The target is a helix-turn-helix transcriptional regulator from Bacteroidales, possibly one domain of a larger protein.

Target sequence: MIREAIKNRIADLGLSQREICSYAGMRAQNLSSFLCGTRSFSMRKLSALLGILGLTVGDARHVVGKYPPAEIYLAVADRISERGLKLRELSSLCSVNESSLSLFLKGRRLLELESLERVMTALGLELVSYGRPQLL

Its site spans short helices, neighboring loops and the C-terminal tail. The starting minibinder, 91 residues long, met this surface mainly through two helices.

Starting binder: MSREERRERKRRRLLRLFYELLRLALADEDDDDDGGGGDDADADEAIRLAQRAYFALIQGISEKEVEKYKKRLEKFLKKMKKKKKKKKKKQ

Predicted complex (target, then binder):
Amino acid sequence: MIREAIKNRIADLGLSQREICSYAGMRAQNLSSFLCGTRSFSMRKLSALLGILGLTVGDARHVVGKYPPAEIYLAVADRISERGLKLRELSSLCSVNESSLSLFLKGRRLLELESLERVMTALGLELVSYGRPQLL
Amino acid sequence: MSREERRERKRRRLLRLFYELLRLALADEDDDDDGGGGDDADADEAIRLAQRAYFALIQGISEKEVEKYKKRLEKFLKKMKKKKKKKKKKQ
């Protein structure tokens, strides 16, 4: 989900991985390994990458682009509230323990990528464009 | 200078601040599993502020809000550069 959406966005924008790494000051090997699935990114690196690509978490309704990617936990919190879900219910739906969800929603912990994907799937959230990237 | 030129100059200045701050925040190879240490808190806040400014620019919110974020970014950029400079001297 997330890795594939990022690969597709990069292709759509016509950017090379080298170009993206140049803007963010990332090592090309780290981006390549992340996209291949052999490496994970920290919250800081993932949010920075999404930001460069003009991507965030949302849906097509009207919460699209409400929060920058460094604050995607707020988008998740809003969707939980919109659906009237208790944290216990979400934990059961996405198979992510309640304490991890609580810390994630407070912005204090990044979920593992796979866990984040399960949360997003359970809530009908996806990576969406918030605009065309502005480059130098 | 025309209004269009002034607006474009401000846009590019914000973009330079955004990318410069990202590079500083991500340059540290010590992105360990600490997750919330004091040093990382400044980097995390810097990324958050930078992205709010960039997001505002792309979403087209008011020039007042863009200027507000630009000033905050300049402050954090100065802080991050000072921190890196101190690290280098200790080595």

All complexes described here were modeled, so the structures and binding outcomes are predictions, not measurements. Each design was made from, and compared with, the best one so far, called the parent sequence.

The first design changed binder Asp40 to Trp, at a loop position whose backbone hydrogen-bonded to target Arg44. Predicted stability was essentially unchanged, and the parent sequence stayed. Tryptophan packed against Arg44 instead, perhaps trading one modest contact for another.

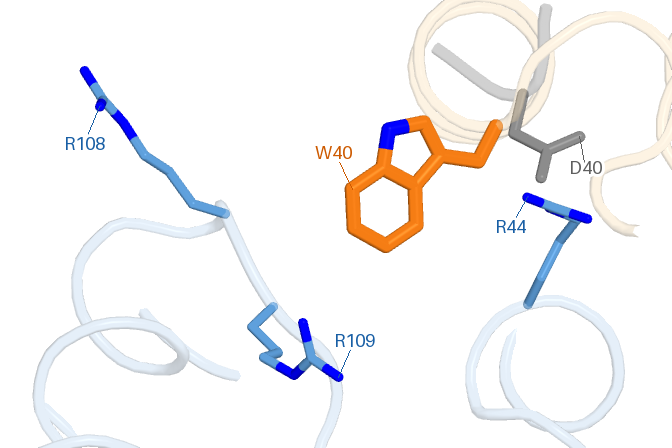
Asp40 to Trp near target Arg44, Arg108 and Arg109, with the old side chain gray, the new one orange and target residues blue. These views use one predicted model apiece and draw its polar contacts as dashes; the text counts only contacts that most of the models share.

Next came Arg23 to Gly in the binder's first helix, with Arg52 to His and Tyr54 to Phe in its second. Arg23 had hydrogen-bonded to the backbone of target Ser22, Arg52 had touched target Pro68 and formed a salt bridge with Glu71, and Tyr54 had hydrogen-bonded to the backbone of target Gln134. The set was predicted to destabilize the complex and was dropped. Glycine made no lasting contact, histidine replaced the salt bridge with a hydrogen bond, and phenylalanine only packed on Gln134. Any of these changes could have contributed.

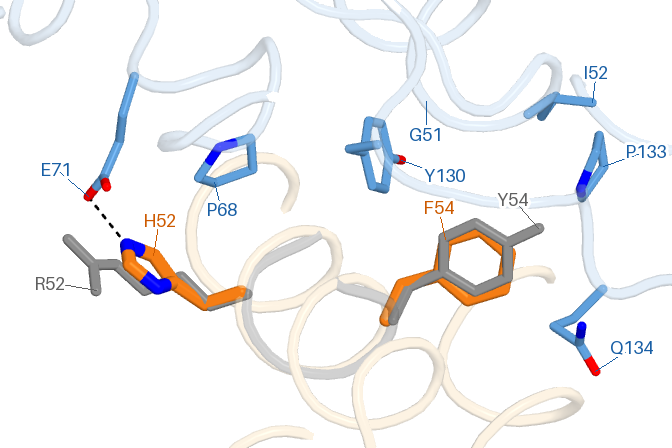
Tyr54 to Phe and Arg52 to His, with target Pro68, Glu71, Tyr130 and Gln134.

Ala43 to Glu altered a second-helix residue resting against target Arg44. This edit was predicted to stabilize the complex and entered the parent sequence. Glutamate still packed on Arg44, and binder Tyr19 gained contact with target Ile52. An acid beside arginine may be electrostatically favorable, although no new salt bridge appeared.

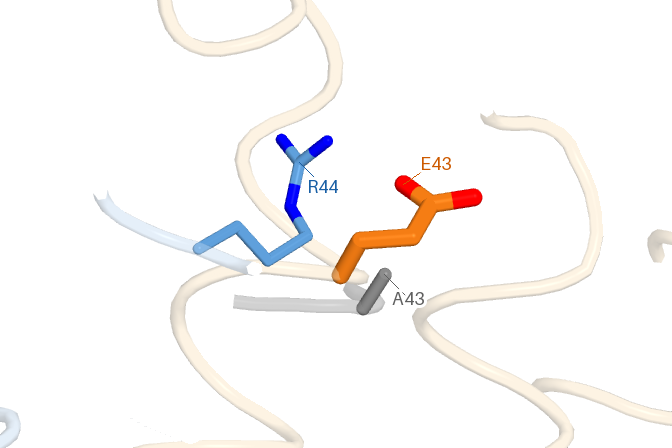
Ala43 to Glu beside target Arg44.

Tyr19 to Phe, Gln51 to Asn and Phe55 to Tyr were tried together. Tyr19 had packed on target Tyr23, Ile52, Leu135 and Leu136 and hydrogen-bonded to the Gln134 backbone. Gln51 had bonded to the backbone of target Ser47 and Ala70, while Phe55 lay against target Lys66 through Pro68 and Tyr130. The model predicted a more stable complex, and all three were carried forward. Phe19 kept the packing without the hydrogen bond, Asn51 kept both backbone partners, and Tyr55 added bonds to the backbone of target Gly65 and Lys66. Binder Phe18 also reached target Ile52. The fit may have tightened, but no single edit could be credited.

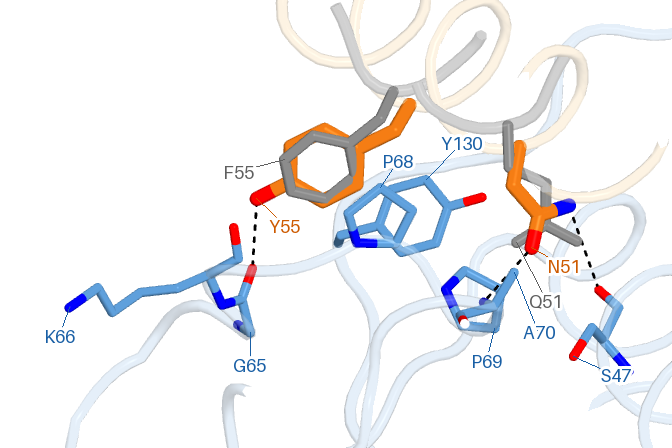
Phe55 to Tyr and Gln51 to Asn, with target Ser47, Gly65, Lys66, Ala70 and Tyr130.

Asp30 to Glu lengthened a first-helix side chain that formed a salt bridge with target Arg27. The prediction hardly moved, so the edit was not kept. Glutamate preserved the bridge and added a hydrogen bond to target Asn30, suggesting that either acid could serve.

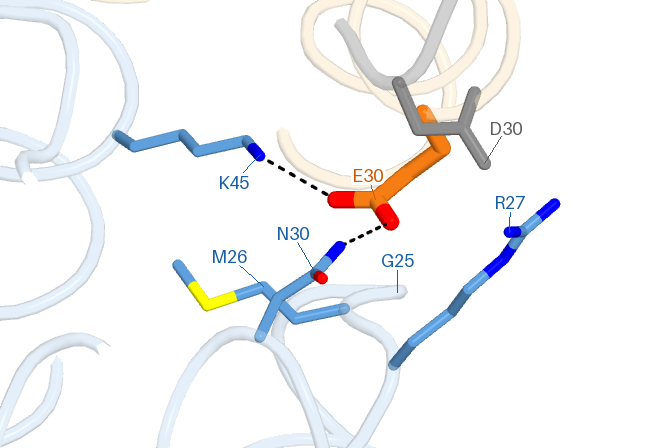
Asp30 to Glu near target Arg27, Asn30 and Lys45.

Tyr55 to Phe removed the hydroxyl from the binder residue bonded to the backbone of target Gly65 and Lys66. Computed stability remained about level, and tyrosine stayed. Phenylalanine still covered target Gly65 through Pro68 and Tyr130. The ring therefore seemed to matter more than the hydroxyl, which probably did not explain the earlier gain by itself.

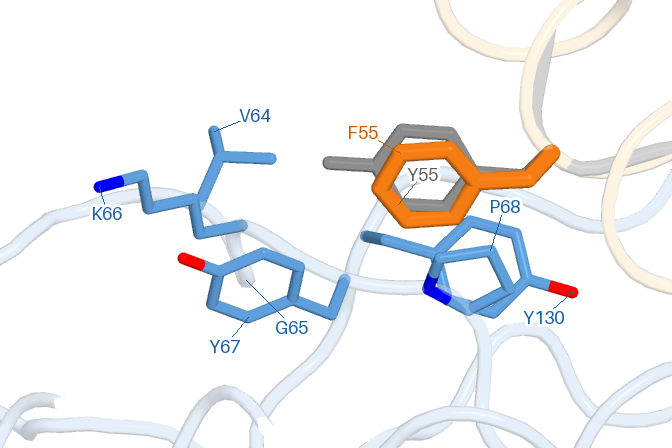
Tyr55 to Phe against target Gly65 through Pro68 and Tyr130.

Another design combined Leu15 to Trp, Glu43 to Gln and Leu57 to Gln. First-helix Leu15 had packed on target Gln134 and Leu136, Glu43 had rested on target Arg44, and second-helix Leu57 had only grazed target Gln134. These edits were predicted to destabilize the complex severely and were discarded. No reliable binding arrangement emerged. Tryptophan may have crowded the target's tail, but its effect could not be separated from the others.

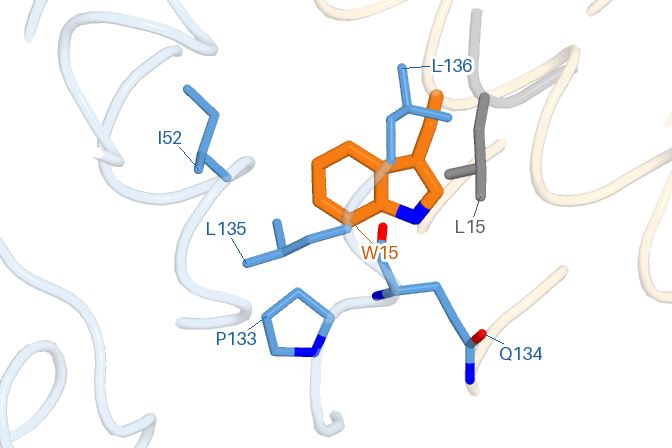
Leu15 to Trp near target Ile52 and Pro133 through Leu136.

Leu15 to Gln followed, with Arg48 to Tyr and Ile58 to Val in the second helix. Leu15 had touched the target's tail, Arg48 target Ala70 and Glu71, and Ile58 target Tyr130, Gly131, Pro133 and Gln134. A large loss of stability was predicted, leaving the parent sequence in place. The binder could not be placed with confidence. Reduced hydrophobic packing at positions 15 and 58 was one possible cause.

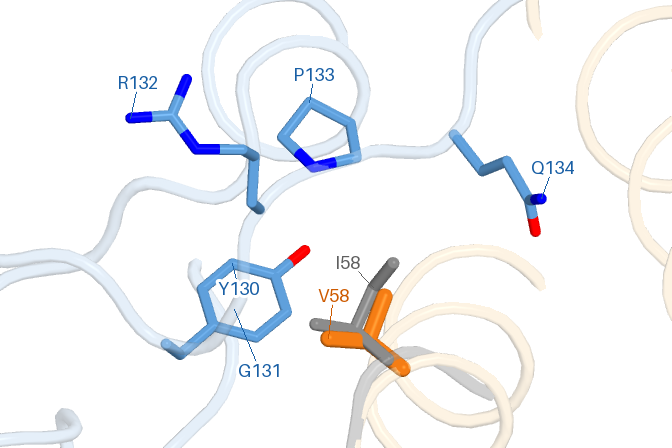
Ile58 to Val beside target Tyr130 through Gln134.

Phe18 to Glu changed a first-helix residue packed against target Ile52. On its own, this edit was predicted to destabilize the complex sharply, and it was rejected. The model found no dependable binding position. A charge likely suited this hydrophobic spot poorly, or the ring may have supported the binder's own fold.

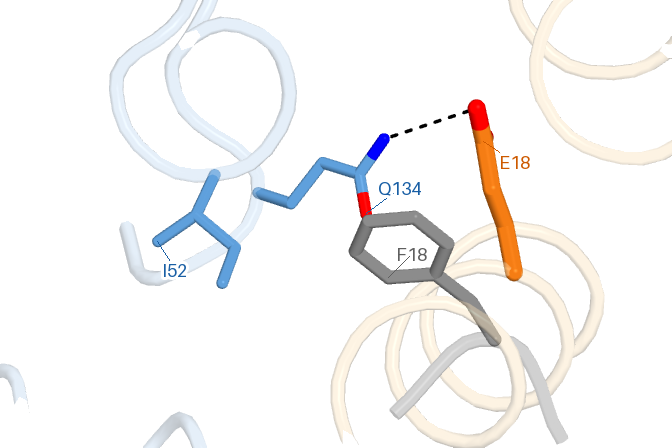
Phe18 to Glu near target Ile52 and Gln134.

Leu15 to His placed a ring where leucine had touched target Gln134 and Leu136. The complex was predicted to be far less stable, so leucine remained. Histidine hydrogen-bonded to the Gln134 backbone but lost Leu136, as did binder Phe19, while binder Phe18 lost target Ile52. The new bond apparently could not compensate for the disrupted hydrophobic packing.

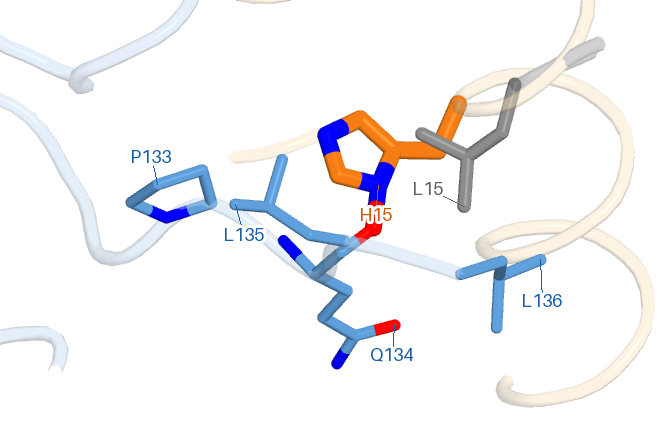
Leu15 to His beside target Pro133 through Leu136.

Arg12 to Lys, Leu15 to Ile and Leu26 to Glu all fell in the first helix. Arg12 had brushed target Leu136, Leu15 had packed on the same tail, and Leu26 had lain against target Met26, Arg44 and Lys45. Strong destabilization was predicted, and none was retained. With no trustworthy arrangement to inspect, the cause remained uncertain. Altered branching at position 15 and a buried charge at 26 were both plausible.

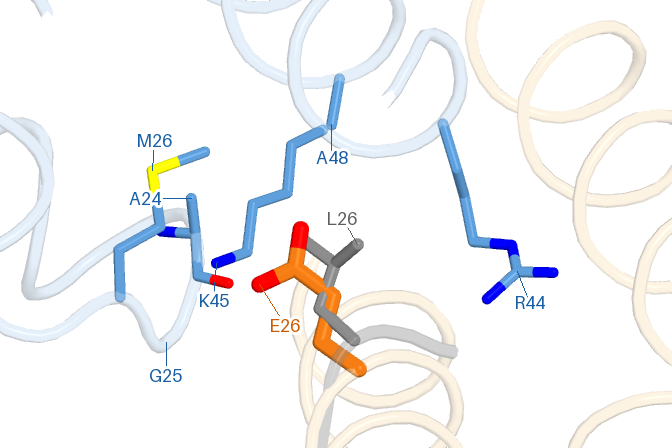
Leu26 to Glu, overlaid on the parent's pose, with target Met26, Arg44, Lys45 and Ala48.

Tyr54 to Asn shrank a binder residue that packed on target Gly51 and Tyr130 and hydrogen-bonded to the Gln134 backbone. It was predicted to stabilize the complex, and this design became the parent sequence. Asparagine hydrogen-bonded to Tyr130, and binder Leu15 gained target Leu135, although binder Phe18 and Phe19 lost target Ile52 and binder Arg11 lost its bond to Gln134. The smaller residue may have let the tail settle differently, but the contacts alone did not explain the gain.

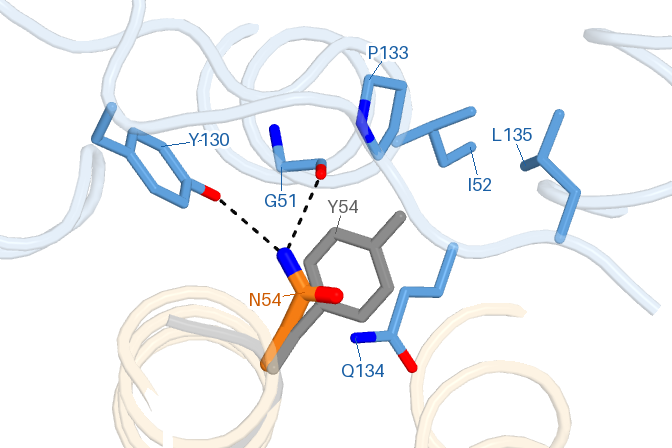
Tyr54 to Asn near target Gly51, Tyr130 and Gln134.

Tyr55 to Asp replaced the binder ring lying along target Gly65 through Pro68 and Tyr130. The prediction was a destabilized complex, and the edit was set aside. Aspartate touched only Pro68 and Tyr130, and binder Asn51 lost its bond to target Ser47. Since phenylalanine had been tolerated, lost ring packing or the added charge was the likely cause.

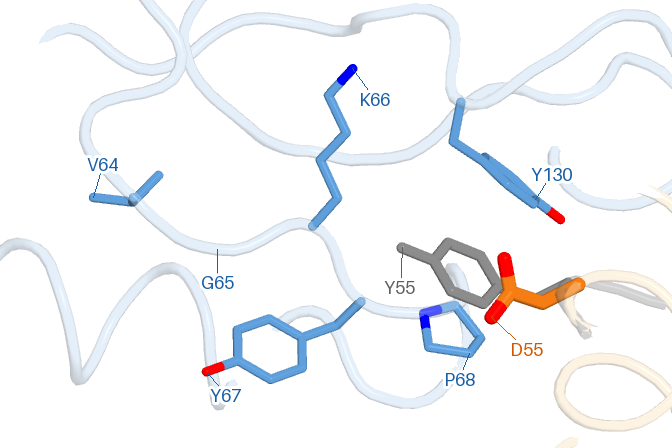
Tyr55 to Asp beside target Gly65 through Pro68 and Tyr130.

Asp30 to Glu was then combined with Asp40 to Asn and Ile47 to Val. In this parent, Asp30 bonded to target Asn30 and Lys45, Asp40 formed a salt bridge with target Arg44, and second-helix Ile47 packed on target Arg44 and Ser47. Predicted stability held roughly steady, and the parent was kept. Glu30 retained its partners and added target Met26 and Arg27, Asn40 held Arg44 through its own backbone, and Val47 preserved the packing. These conservative changes seemed tolerable together.

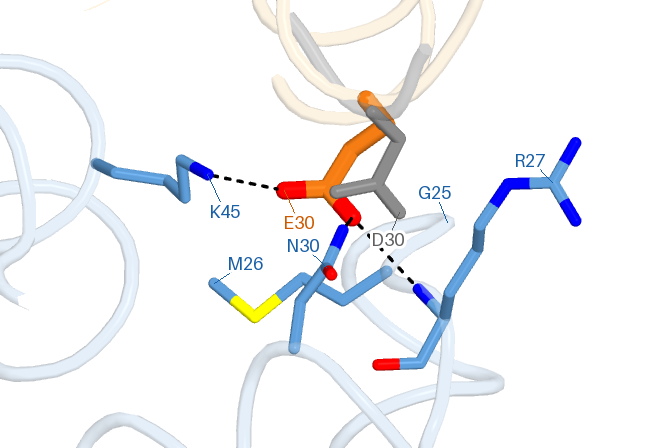
Asp30 to Glu with target Met26, Arg27, Asn30 and Lys45.

Asp30 to Glu was also tried alone on this parent, where aspartate engaged target Asn30 and Lys45. It was predicted neither to stabilize nor to destabilize the complex appreciably, so aspartate stayed. Glutamate again added target Met26 and the Arg27 backbone, suggesting that extra contacts here offered little.

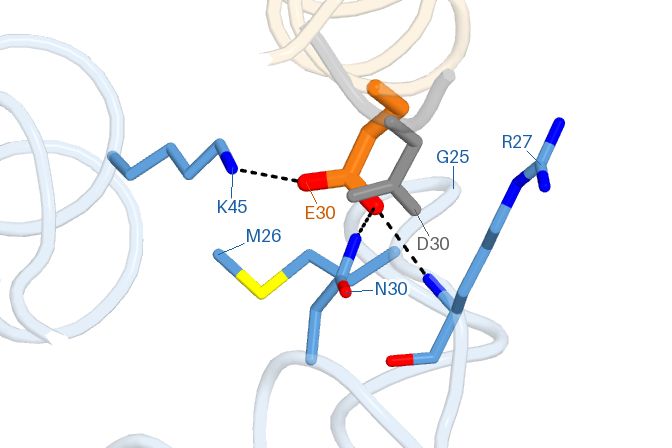
Asp30 to Glu amid target Gly25 through Arg27, Asn30 and Lys45.

A further design made Leu15 to Phe, Arg16 to Gln and Asp44 to Glu. Leu15 had packed on target Gln134 through Leu136, neighboring Arg16 on Leu136, and second-helix Asp44 had formed a salt bridge with target Arg44. The combination was predicted to destabilize the complex and was not adopted. Gln16 kept its contact, but Phe15 touched only Gln134 and Glu44 lost the bridge. Either loss might have been responsible.

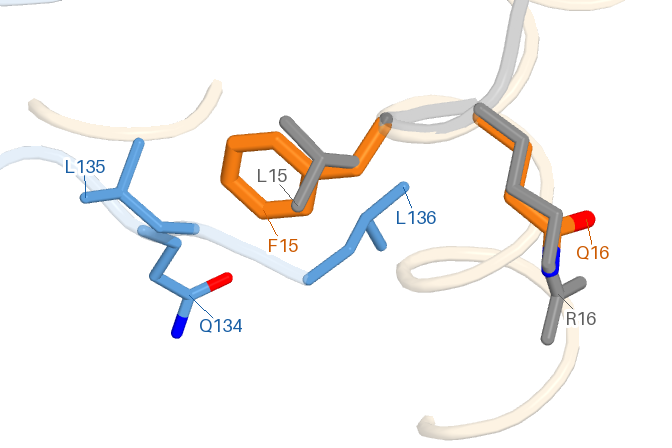
Leu15 to Phe and Arg16 to Gln against target Gln134 through Leu136.

Glu43 to Ala restored the binder's original residue against target Arg44. Little change in stability was predicted, and glutamate remained. Alanine still packed there, while Arg44 exchanged its salt bridge with binder Asp40 for a bond to the backbone of binder Gly38. Glutamate's earlier advantage thus seemed to depend on the surrounding sequence.

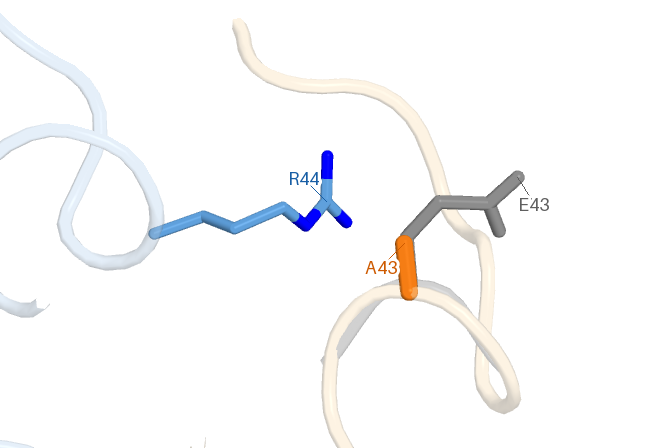
Glu43 to Ala next to target Arg44.

The best design carried Tyr19 to Phe, Ala43 to Glu, Gln51 to Asn, Tyr54 to Asn and Phe55 to Tyr. It was predicted to form a far more stable complex than the starting binder, with a confidently modeled interface.

Final binder: MSREERRERKRRRLLRLFFELLRLALADEDDDDDGGGGDDADEDEAIRLANRANYALIQGISEKEVEKYKKRLEKFLKKMKKKKKKKKKKQ

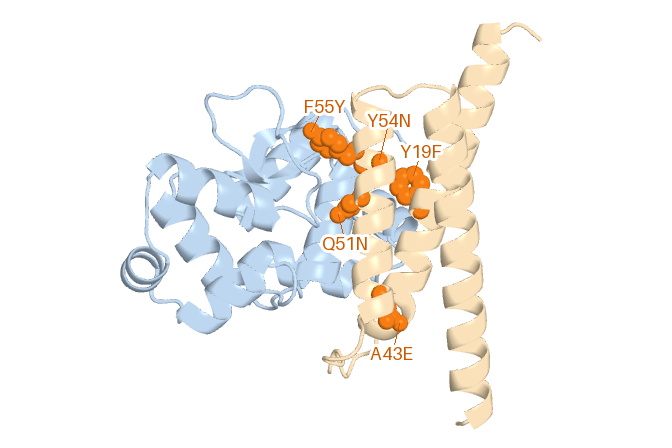
The final complex, with the target pale blue, the binder pale orange and side chains differing from the start shown as orange spheres.

Overall, the predictions favored hydrophobic packing against the target's tail, supplied by binder Leu15 and Phe19, with Phe18 retained alongside. They also favored an aromatic residue at binder position 55 against target Lys66 through Pro68, and asparagine over tyrosine at 54 beside target Tyr130. Binder Leu22, Leu26, Asn51 and Ile58 contributed further contacts, though none was tested alone. Acidic binder residues met target Arg44 and Lys45, with latitude at positions 30, 40 and 43. The predictions argued against an acid at 18 or 55 and against histidine at 15, where every design that replaced leucine fared worse, although most carried other edits too.